Side-chain variants of a minibinder against a Xanthomonas DUF3757 protein

A tyrosine on a target strand, met by aromatic and aliphatic side chains of the binder, was the most distinctive residue of the site. The target was a DUF3757 domain-containing protein from Xanthomonas, possibly a single domain of it, and the binder was a 71-residue minibinder. All structures and binding effects here were predicted, not measured, and may be mistaken.

Target sequence: MKHPLSTVIFFGMLMLSLQPSTAFGQEHSPQSAKCPEPAAVHYDAAHYRAVADVEFSAGSGAYGRGDWVSTKQPDQGVPIKLSSVLFYGKQPGKSKTESESEGTLVNCTYELRNHKQVDLAYFDRSTPNQQRNLIVVPKRPSRWQLDQKTPAPTLDAFYSCTQSAKDCAFEPRRLE

Starting binder: MKREIAYAFIVVDKRGRHHLVIHYADSDVPKVRIFNTLEEALDDIADEDDVDVLPVKDPDGDYILDTRPRN

Here is the predicted structure of the unmutated complex.
């Protein structure tokens, strides 16, 4: 009939705080990004590509999900080296304002095993029918040199960085 | 379609890649695209506006294209 129930106060949960905070603390400002390592670049369906996850500056809270993608071309071998990064804007390190220091990260260029080169540009997955440019500020302005002149009326030009992915790092600002 | 173009041009690099640059009237940050051929670059900008411009080479042989409408 009745079942006597002894109240067992059991707080026998493990005292072992197994709470490894898997929340990786991000560097808040400035954010830093770089071209993918050659090993992350692979050929698929007529394109060389690598996954890109770009976190924009604090205050926006935005997170860009995209890919570095080449133009259509045949498979010409495995990427072995990041050979250059191309920026379009005003000369890095010479701008007076933050907005003037911003420009387009045009492409990451890789040397293939056969010594040919392939350029990968940023493609935003959220607008698959309309490519938006990755707007950045070069992290190490002195590592960028004039690559190619441009016609009037623009004062912007193409600047390249060739030393390494770290030396050619940049701060993502937005997609535009 | 949706933004007024101030001017645009195509620059051909030493490796034959065509960089289309589009400067807008209402922004300081241009759009920059890369194409294998001039035709692909011209097709891309034709989608932006119905402009009738001709490529203009600079003295070094690069293509420079002004996309402002010619009246």
């Amino acid at each position: 009939m009745k079942h006597p129930l002894s109240t067992v106060i059991f707080f026998g949960m493990l005292m072992l705080s197994l709470q490894p905070s898997t929340a990786f603390g991000q560097e808040h400002s400035p954010q830093s990004a770089k071209c993918p390592e050659p090993a992350a670049v692979h050929y698929d369906a007529a394109h060389y590509r690598a996954v890109a996850d770009v976190e924009f500056s604090a205050g926006s809270g935005a997170y860009g999900r995209g890919d570095w993608v080449s133009t259509k071309q045949p498979d010409q071998g495995v990427p072995i080296k990041l050979s250059s990064v191309l920026f379009y804007g005003k000369q890095p390190g010479k701008s007076k304002t933050e907005s003037e220091s911003e420009g387009t990260l045009v492409n990451c260029t890789y040397e293939l095993r056969n010594h040919k080169q392939v350029d990968l540009a940023y493609f935003d997955r959220s607008t698959p029918n309309q490519q938006r440019n990755l707007i950045v500020v070069p992290k190490r302005p002195s590592r960028w040199q004039l690559d190619q002149k441009t016609p009037a009326p623009t004062l912007d030009a193409f600047y390249s960085c060739t030393q390494s992915a770290k030396d050619c790092a940049f701060e993502p600002r937005r997609l535009e | 379609m949706k933004r007024e173009i101030a001017y645009a041009f195509i620059v051909v690099d030493k490796r034959g890649r065509h960089h289309l640059v589009i400067h807008y009237a209402d922004s300081d940050v241009p759009k920059v695209r890369i194409f294998n051929t001039l035709e692909e670059a011209l097709d891309d900008i034709a989608d932006e506006d119905d402009v009738d411009v001709l490529p203009v080479k600079d003295p070094d042989g690069d293509y420079i294209l002004d996309t402002r409408p010619r009246n």

That tyrosine, target Tyr88, lay against binder Phe9, Val21, His23, Pro30 and Val32. The binder's first strand also ran along a target loop containing Thr150, Pro151 and Pro153, while binder Arg15 and Arg17 formed salt bridges with target Asp119. Each trial made one swap in the baseline, meaning the best design up to that point, and was compared with it.

Trial 1, p.Asp58Leu in the binder's fourth strand, was strongly favored by the calculation. The aspartate had made no stable contact with the target, whereas the leucine rested against target Pro151. A proline ring offers a nonpolar surface, and covering it with a hydrocarbon side chain probably accounted for the gain. The swap was carried into the baseline.

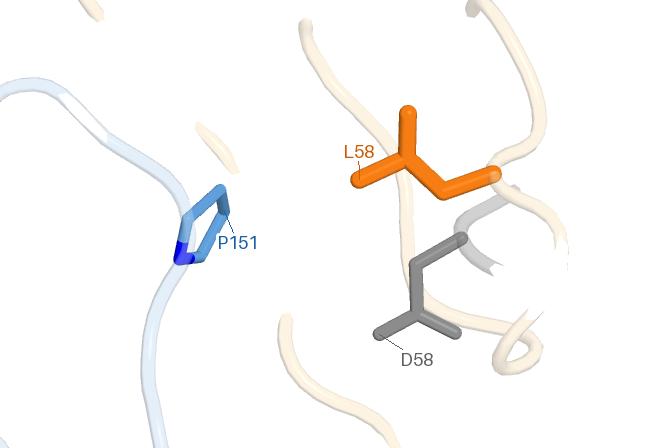
The p.Asp58Leu swap beside target Pro151, with the old side chain in gray, the new one in orange and the target residue in blue. These views use one predicted model apiece and draw its polar contacts as dashes; only those that persist from model to model count as bonds in the text.

In trial 2, p.Asp62Tyr in the fifth strand left predicted binding essentially unchanged. The aspartate had only grazed target Lys149; the tyrosine hydrogen-bonded to that residue's backbone and lay against target Gln148 and Pro151. Binder His19 also reached target Leu86, but binder Leu58 lost its contact with Pro151, so gains and losses may have cancelled. Asp62 was kept.

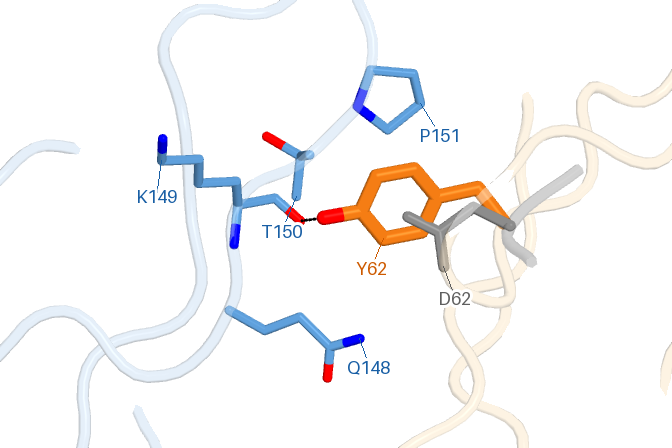
The p.Asp62Tyr swap with target Gln148, Lys149, Thr150 and Pro151.

Trial 3 placed p.Val11Tyr in the first strand and came out level with the baseline in the prediction. The tyrosine preserved the valine's contacts with target Gln148 and Phe158, gave up Thr150 and added a hydrogen bond to Asp147. Elsewhere, binder Tyr7 and Ile34 gained contacts, while binder Arg17 lost its salt bridge and His19 left target Phe158. The larger ring seemed to rearrange the interface without net benefit and was not adopted.

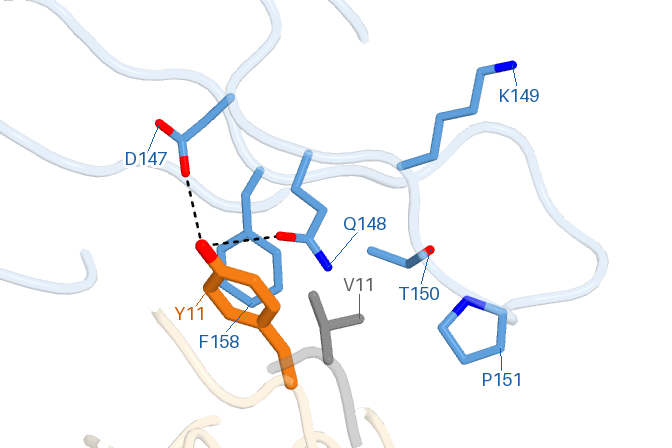
The p.Val11Tyr swap with target Asp147 through Pro151 and Phe158.

Trial 4 returned to the fifth strand with p.Asp62Ile, which the calculation neither favored nor disfavored. The isoleucine traded a marginal contact with target Lys149 for a place against Pro151, and binder Tyr7 gained a hydrogen bond to target Thr154. As with tyrosine here, binder Leu58 came off Pro151, suggesting that positions 58 and 62 competed for the same small surface. The baseline stood.

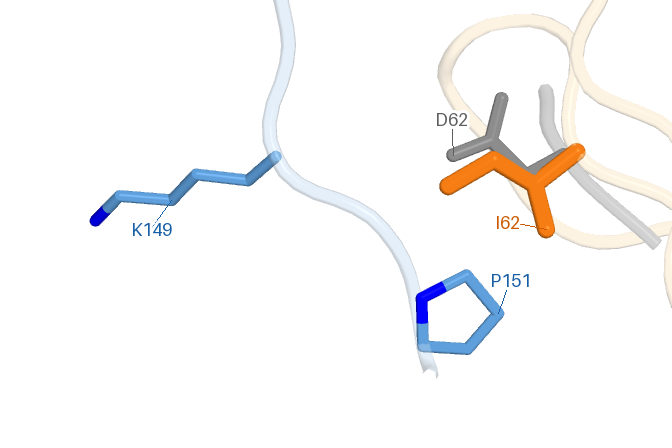
The p.Asp62Ile swap near target Lys149 and Pro151.

In trial 5, the loop swap p.Ser27Asn had no appreciable effect on predicted affinity. The serine had been only loosely in touch with target Glu176, and the asparagine found no lasting partner. Although the hydrogen bond from binder Tyr7 to target Thr154 appeared again, position 27 itself seemed to contribute little, and the serine stayed.

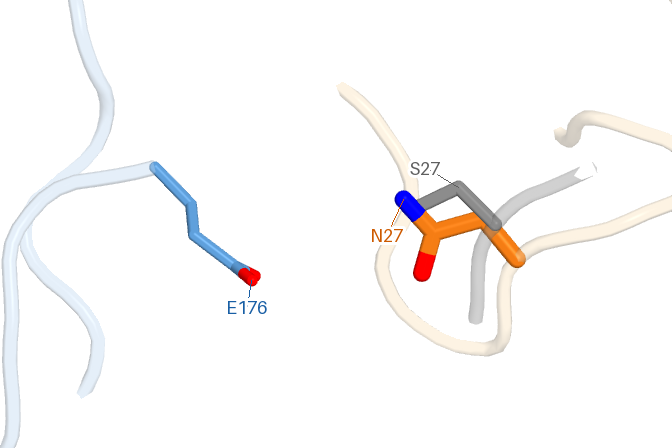
The p.Ser27Asn swap and target Glu176.

Trial 6, p.Val21Ser in the second strand, came out far behind in the prediction. The valine had nestled against the rings of target Tyr88 and Phe158. The serine replaced that packing with a hydrogen bond to Tyr88, and binder Ser27 gained one to target Glu176. These polar contacts apparently could not repay the loss of nonpolar contact with the aromatic rings, and the swap was dropped.

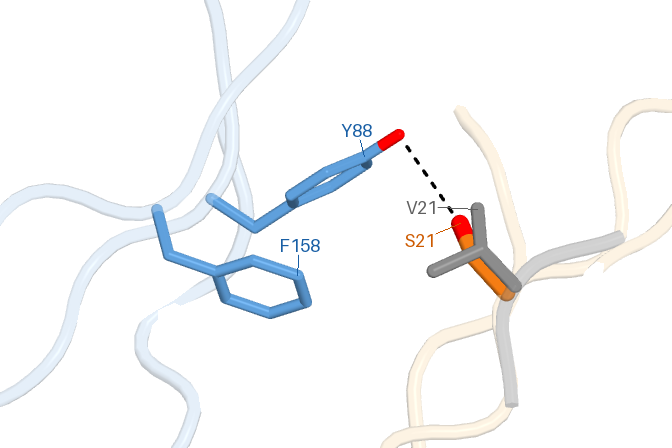
The p.Val21Ser swap with target Tyr88 and Phe158.

Trial 7 made p.Val21Trp at the same position, and predicted binding was greatly reduced. The variant could not be placed reliably on the target, so its contacts could not be read. Tryptophan may simply have been too bulky for the space beside target Tyr88 and Phe158. Together with the serine result, this suggested a need for a side chain both compact and nonpolar. Val21 was retained.

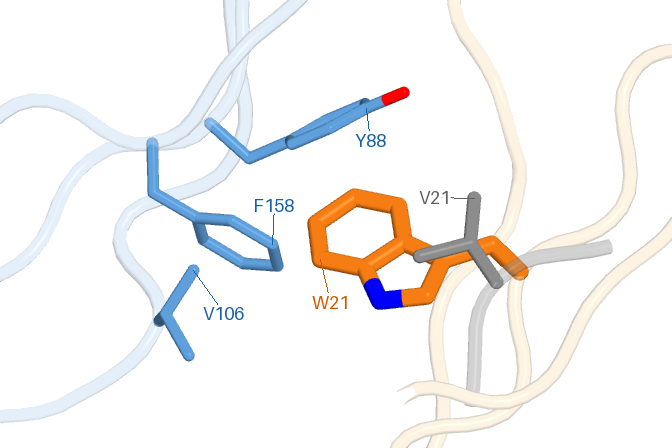
The p.Val21Trp swap with target Tyr88, Val106 and Phe158.

In trial 8, p.Glu48Ile in the binder's helix was expected to leave affinity about the same. The glutamate had just brushed target Gln130, and the isoleucine made no persistent contact, so the added hydrocarbon apparently had nothing to cover. Binder His19 again met target Leu86, without evident benefit. The swap was set aside.

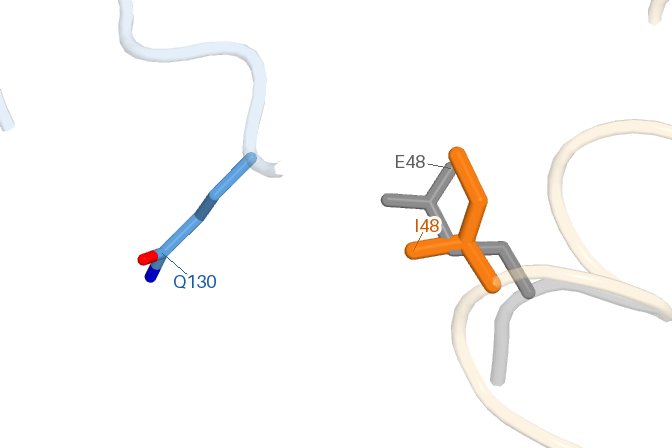
The p.Glu48Ile swap and target Gln130.

Trial 9, p.Arg17Met in the second strand, came out ahead in the prediction. The arginine's salt bridge to target Asp119 gave way to faint methionine contacts with Thr71 and Asp119. Binder His19 settled against target Leu86, but that had also happened in neutral trials, so the contacts did not readily explain the gain. Possibly, with binder Arg15 already paired to Asp119, another arginine cost more to strip of water than it returned. Met17 joined Leu58 in the baseline.

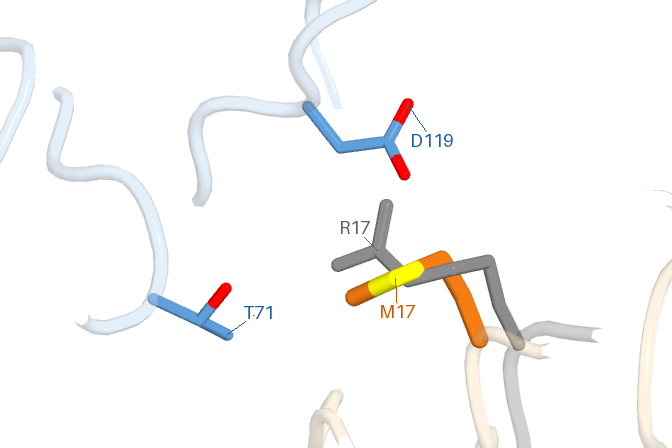
The p.Arg17Met swap with target Thr71 and Asp119.

Trial 10 introduced p.Lys31Leu into the third strand, and predicted binding was about unchanged. The lysine had skimmed target Asn133, and the leucine made similarly light contact with Asn133 and Gln131. Neither side chain engaged these amides closely, which may be why removing the charge mattered little. Lys31 remained.

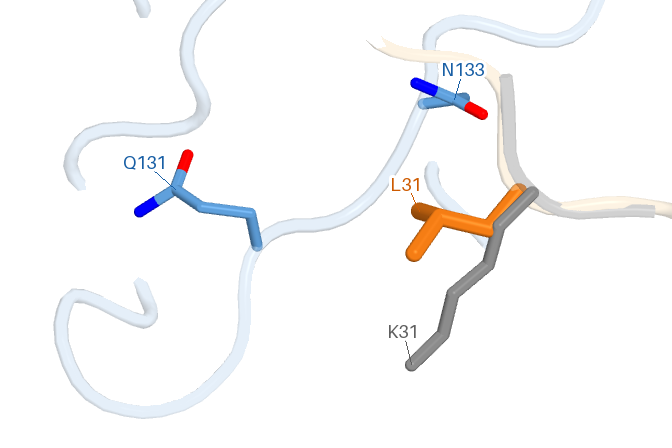
The p.Lys31Leu swap near target Gln131 and Asn133.

In trial 11, p.Arg33Gln on the same strand was roughly neutral in the calculation. The arginine had lain along target Gln131 and hydrogen-bonded to its backbone, whereas the glutamine scarcely reached it. Those interactions with a target loop therefore seemed to be worth little, as is common where water competes for hydrogen bonds. The baseline kept Arg33.

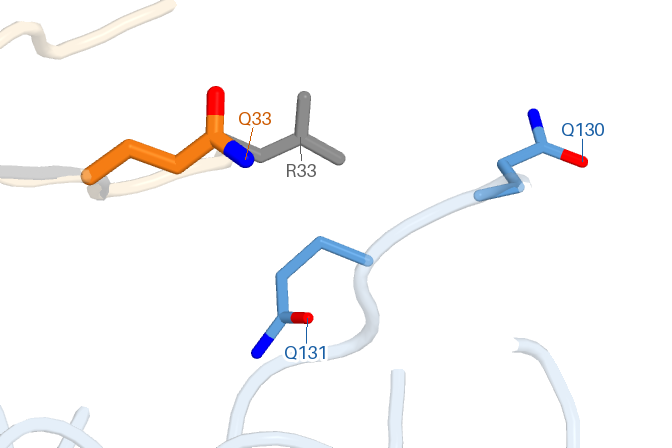
The p.Arg33Gln swap with target Gln130 and Gln131.

Trial 12, p.Phe35Tyr, also in the third strand, was strongly disfavored by the calculation. Both rings made only glancing contact with target Thr71, so the local contacts did not explain the result. Binder Leu58 did lose target Pro151, however. The added hydroxyl may have disturbed the binder's own packing and shifted how it sat on the target. The swap was rejected.

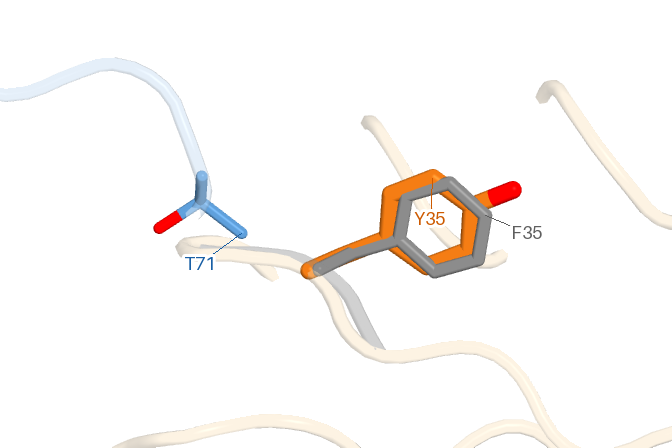
The p.Phe35Tyr swap and target Thr71.

With p.Phe9Ile in the first strand, trial 13 finished about even with the baseline in the prediction. The isoleucine held the phenylalanine's contacts with target Thr150 and Pro151 but no longer reached Tyr88, while binder Met17 closed on target Thr71. An aliphatic side chain thus appeared able to stand in for the ring, though it offered no advantage and was not carried forward.

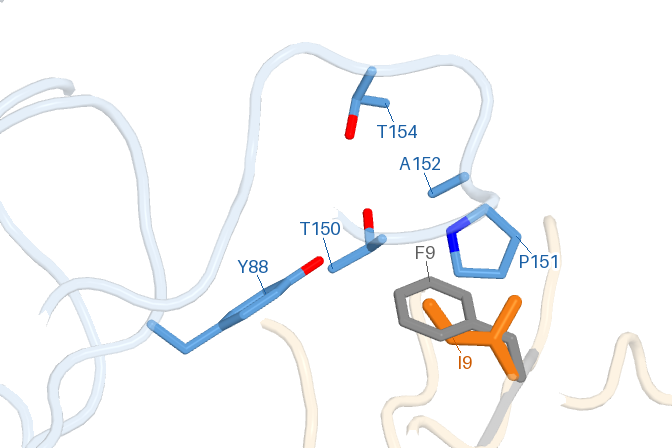
The p.Phe9Ile swap with target Tyr88, Thr150, Pro151, Ala152 and Thr154.

Trial 14 made p.Tyr7Thr on the same strand, with little change in expected affinity. The tyrosine had leaned on target Pro153, while the shorter threonine only edged up to Ala152. Binder Phe9 lost target Tyr88, but binder His23 gained target Asp156 and binder Asp62 gained target Pro151. These adjustments may have offset the missing ring. Tyr7 stayed in place.

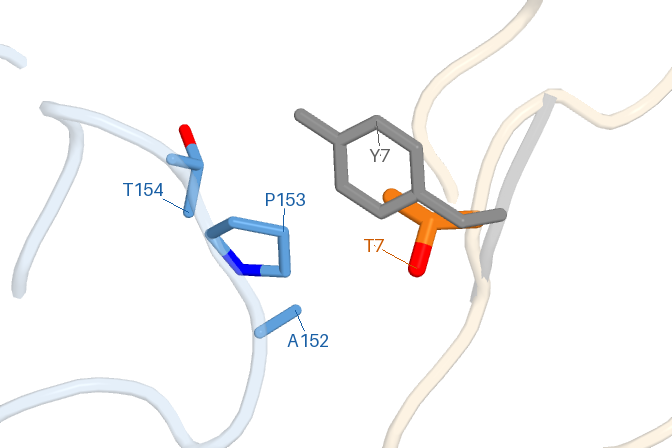
The p.Tyr7Thr swap near target Ala152, Pro153 and Thr154.

In trial 15, p.Arg15Leu in the loop between the first two strands was expected to reduce affinity. The leucine still lay against target Gln117, but could make neither the arginine's hydrogen bond to it nor the salt bridge to Asp119. Binder Met17 gained target Thr71, and binder Tyr7 lost target Pro153. With Arg17 already replaced, the swap removed the remaining salt bridge to Asp119, a likely reason for the decline. Arg15 was kept.

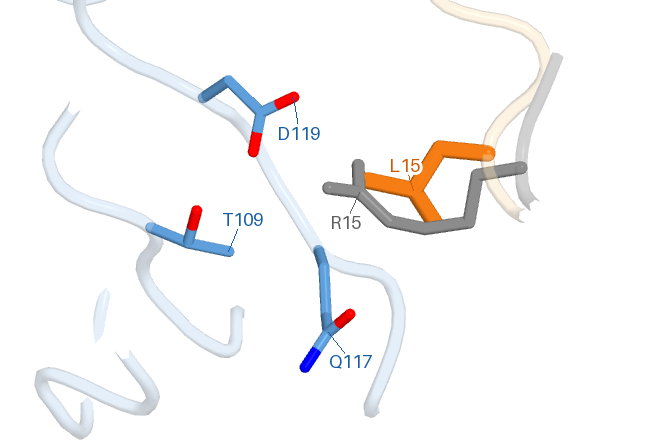
The p.Arg15Leu swap with target Thr109, Gln117 and Asp119.

Trial 16 reversed a charge on the helix with p.Glu48Lys, and predicted binding stayed much as it was. Where the glutamate had hardly met target Gln130, the lysine rested on Gln131, but binder Arg33 lost its hydrogen bond to that residue's backbone. Acidic, nonpolar and basic side chains had all fared alike here, consistent with a peripheral position. The swap was not adopted.

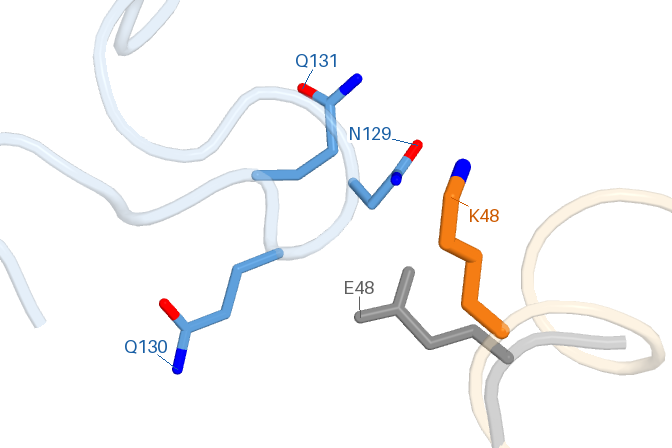
The p.Glu48Lys swap near target Asn129, Gln130 and Gln131.

The best design of the series carried p.Asp58Leu and p.Arg17Met. It came out far ahead of the starting binder in the prediction, and its interface was modelled with confidence.

Final binder: MKREIAYAFIVVDKRGMHHLVIHYADSDVPKVRIFNTLEEALDDIADEDDVDVLPVKLPDGDYILDTRPRN

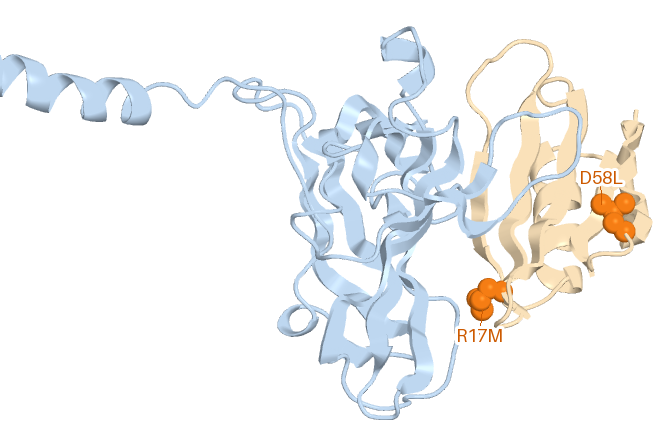
The whole final complex, with the target in pale blue, the binder in pale orange and the changed side chains, Leu58 and Met17, as orange spheres.

Overall, the predictions favored a binder that covered the target's nonpolar patches with side chains of fitting size. Target Tyr88 and Phe158 called for a compact hydrophobic residue at binder position 21, where valine far outperformed serine and tryptophan. Binder His19, His23, Pro30 and Val32 shared that surface but were not varied. Target Pro151 was best served by leucine rather than aspartate at binder position 58, alongside Ile64 and either phenylalanine or isoleucine at position 9. Around target Gln117 and Asp119, the preferred arrangement was arginine at binder position 15 with uncharged methionine at 17.

The predictions argued against a small polar or very bulky residue at binder position 21, a hydroxyl on Phe35 and the loss of Arg15's polar contacts. Larger side chains at positions 11 and 62 exchanged contacts without a computed gain, and positions 7, 27, 31, 33 and 48 were indifferent to the swaps tried.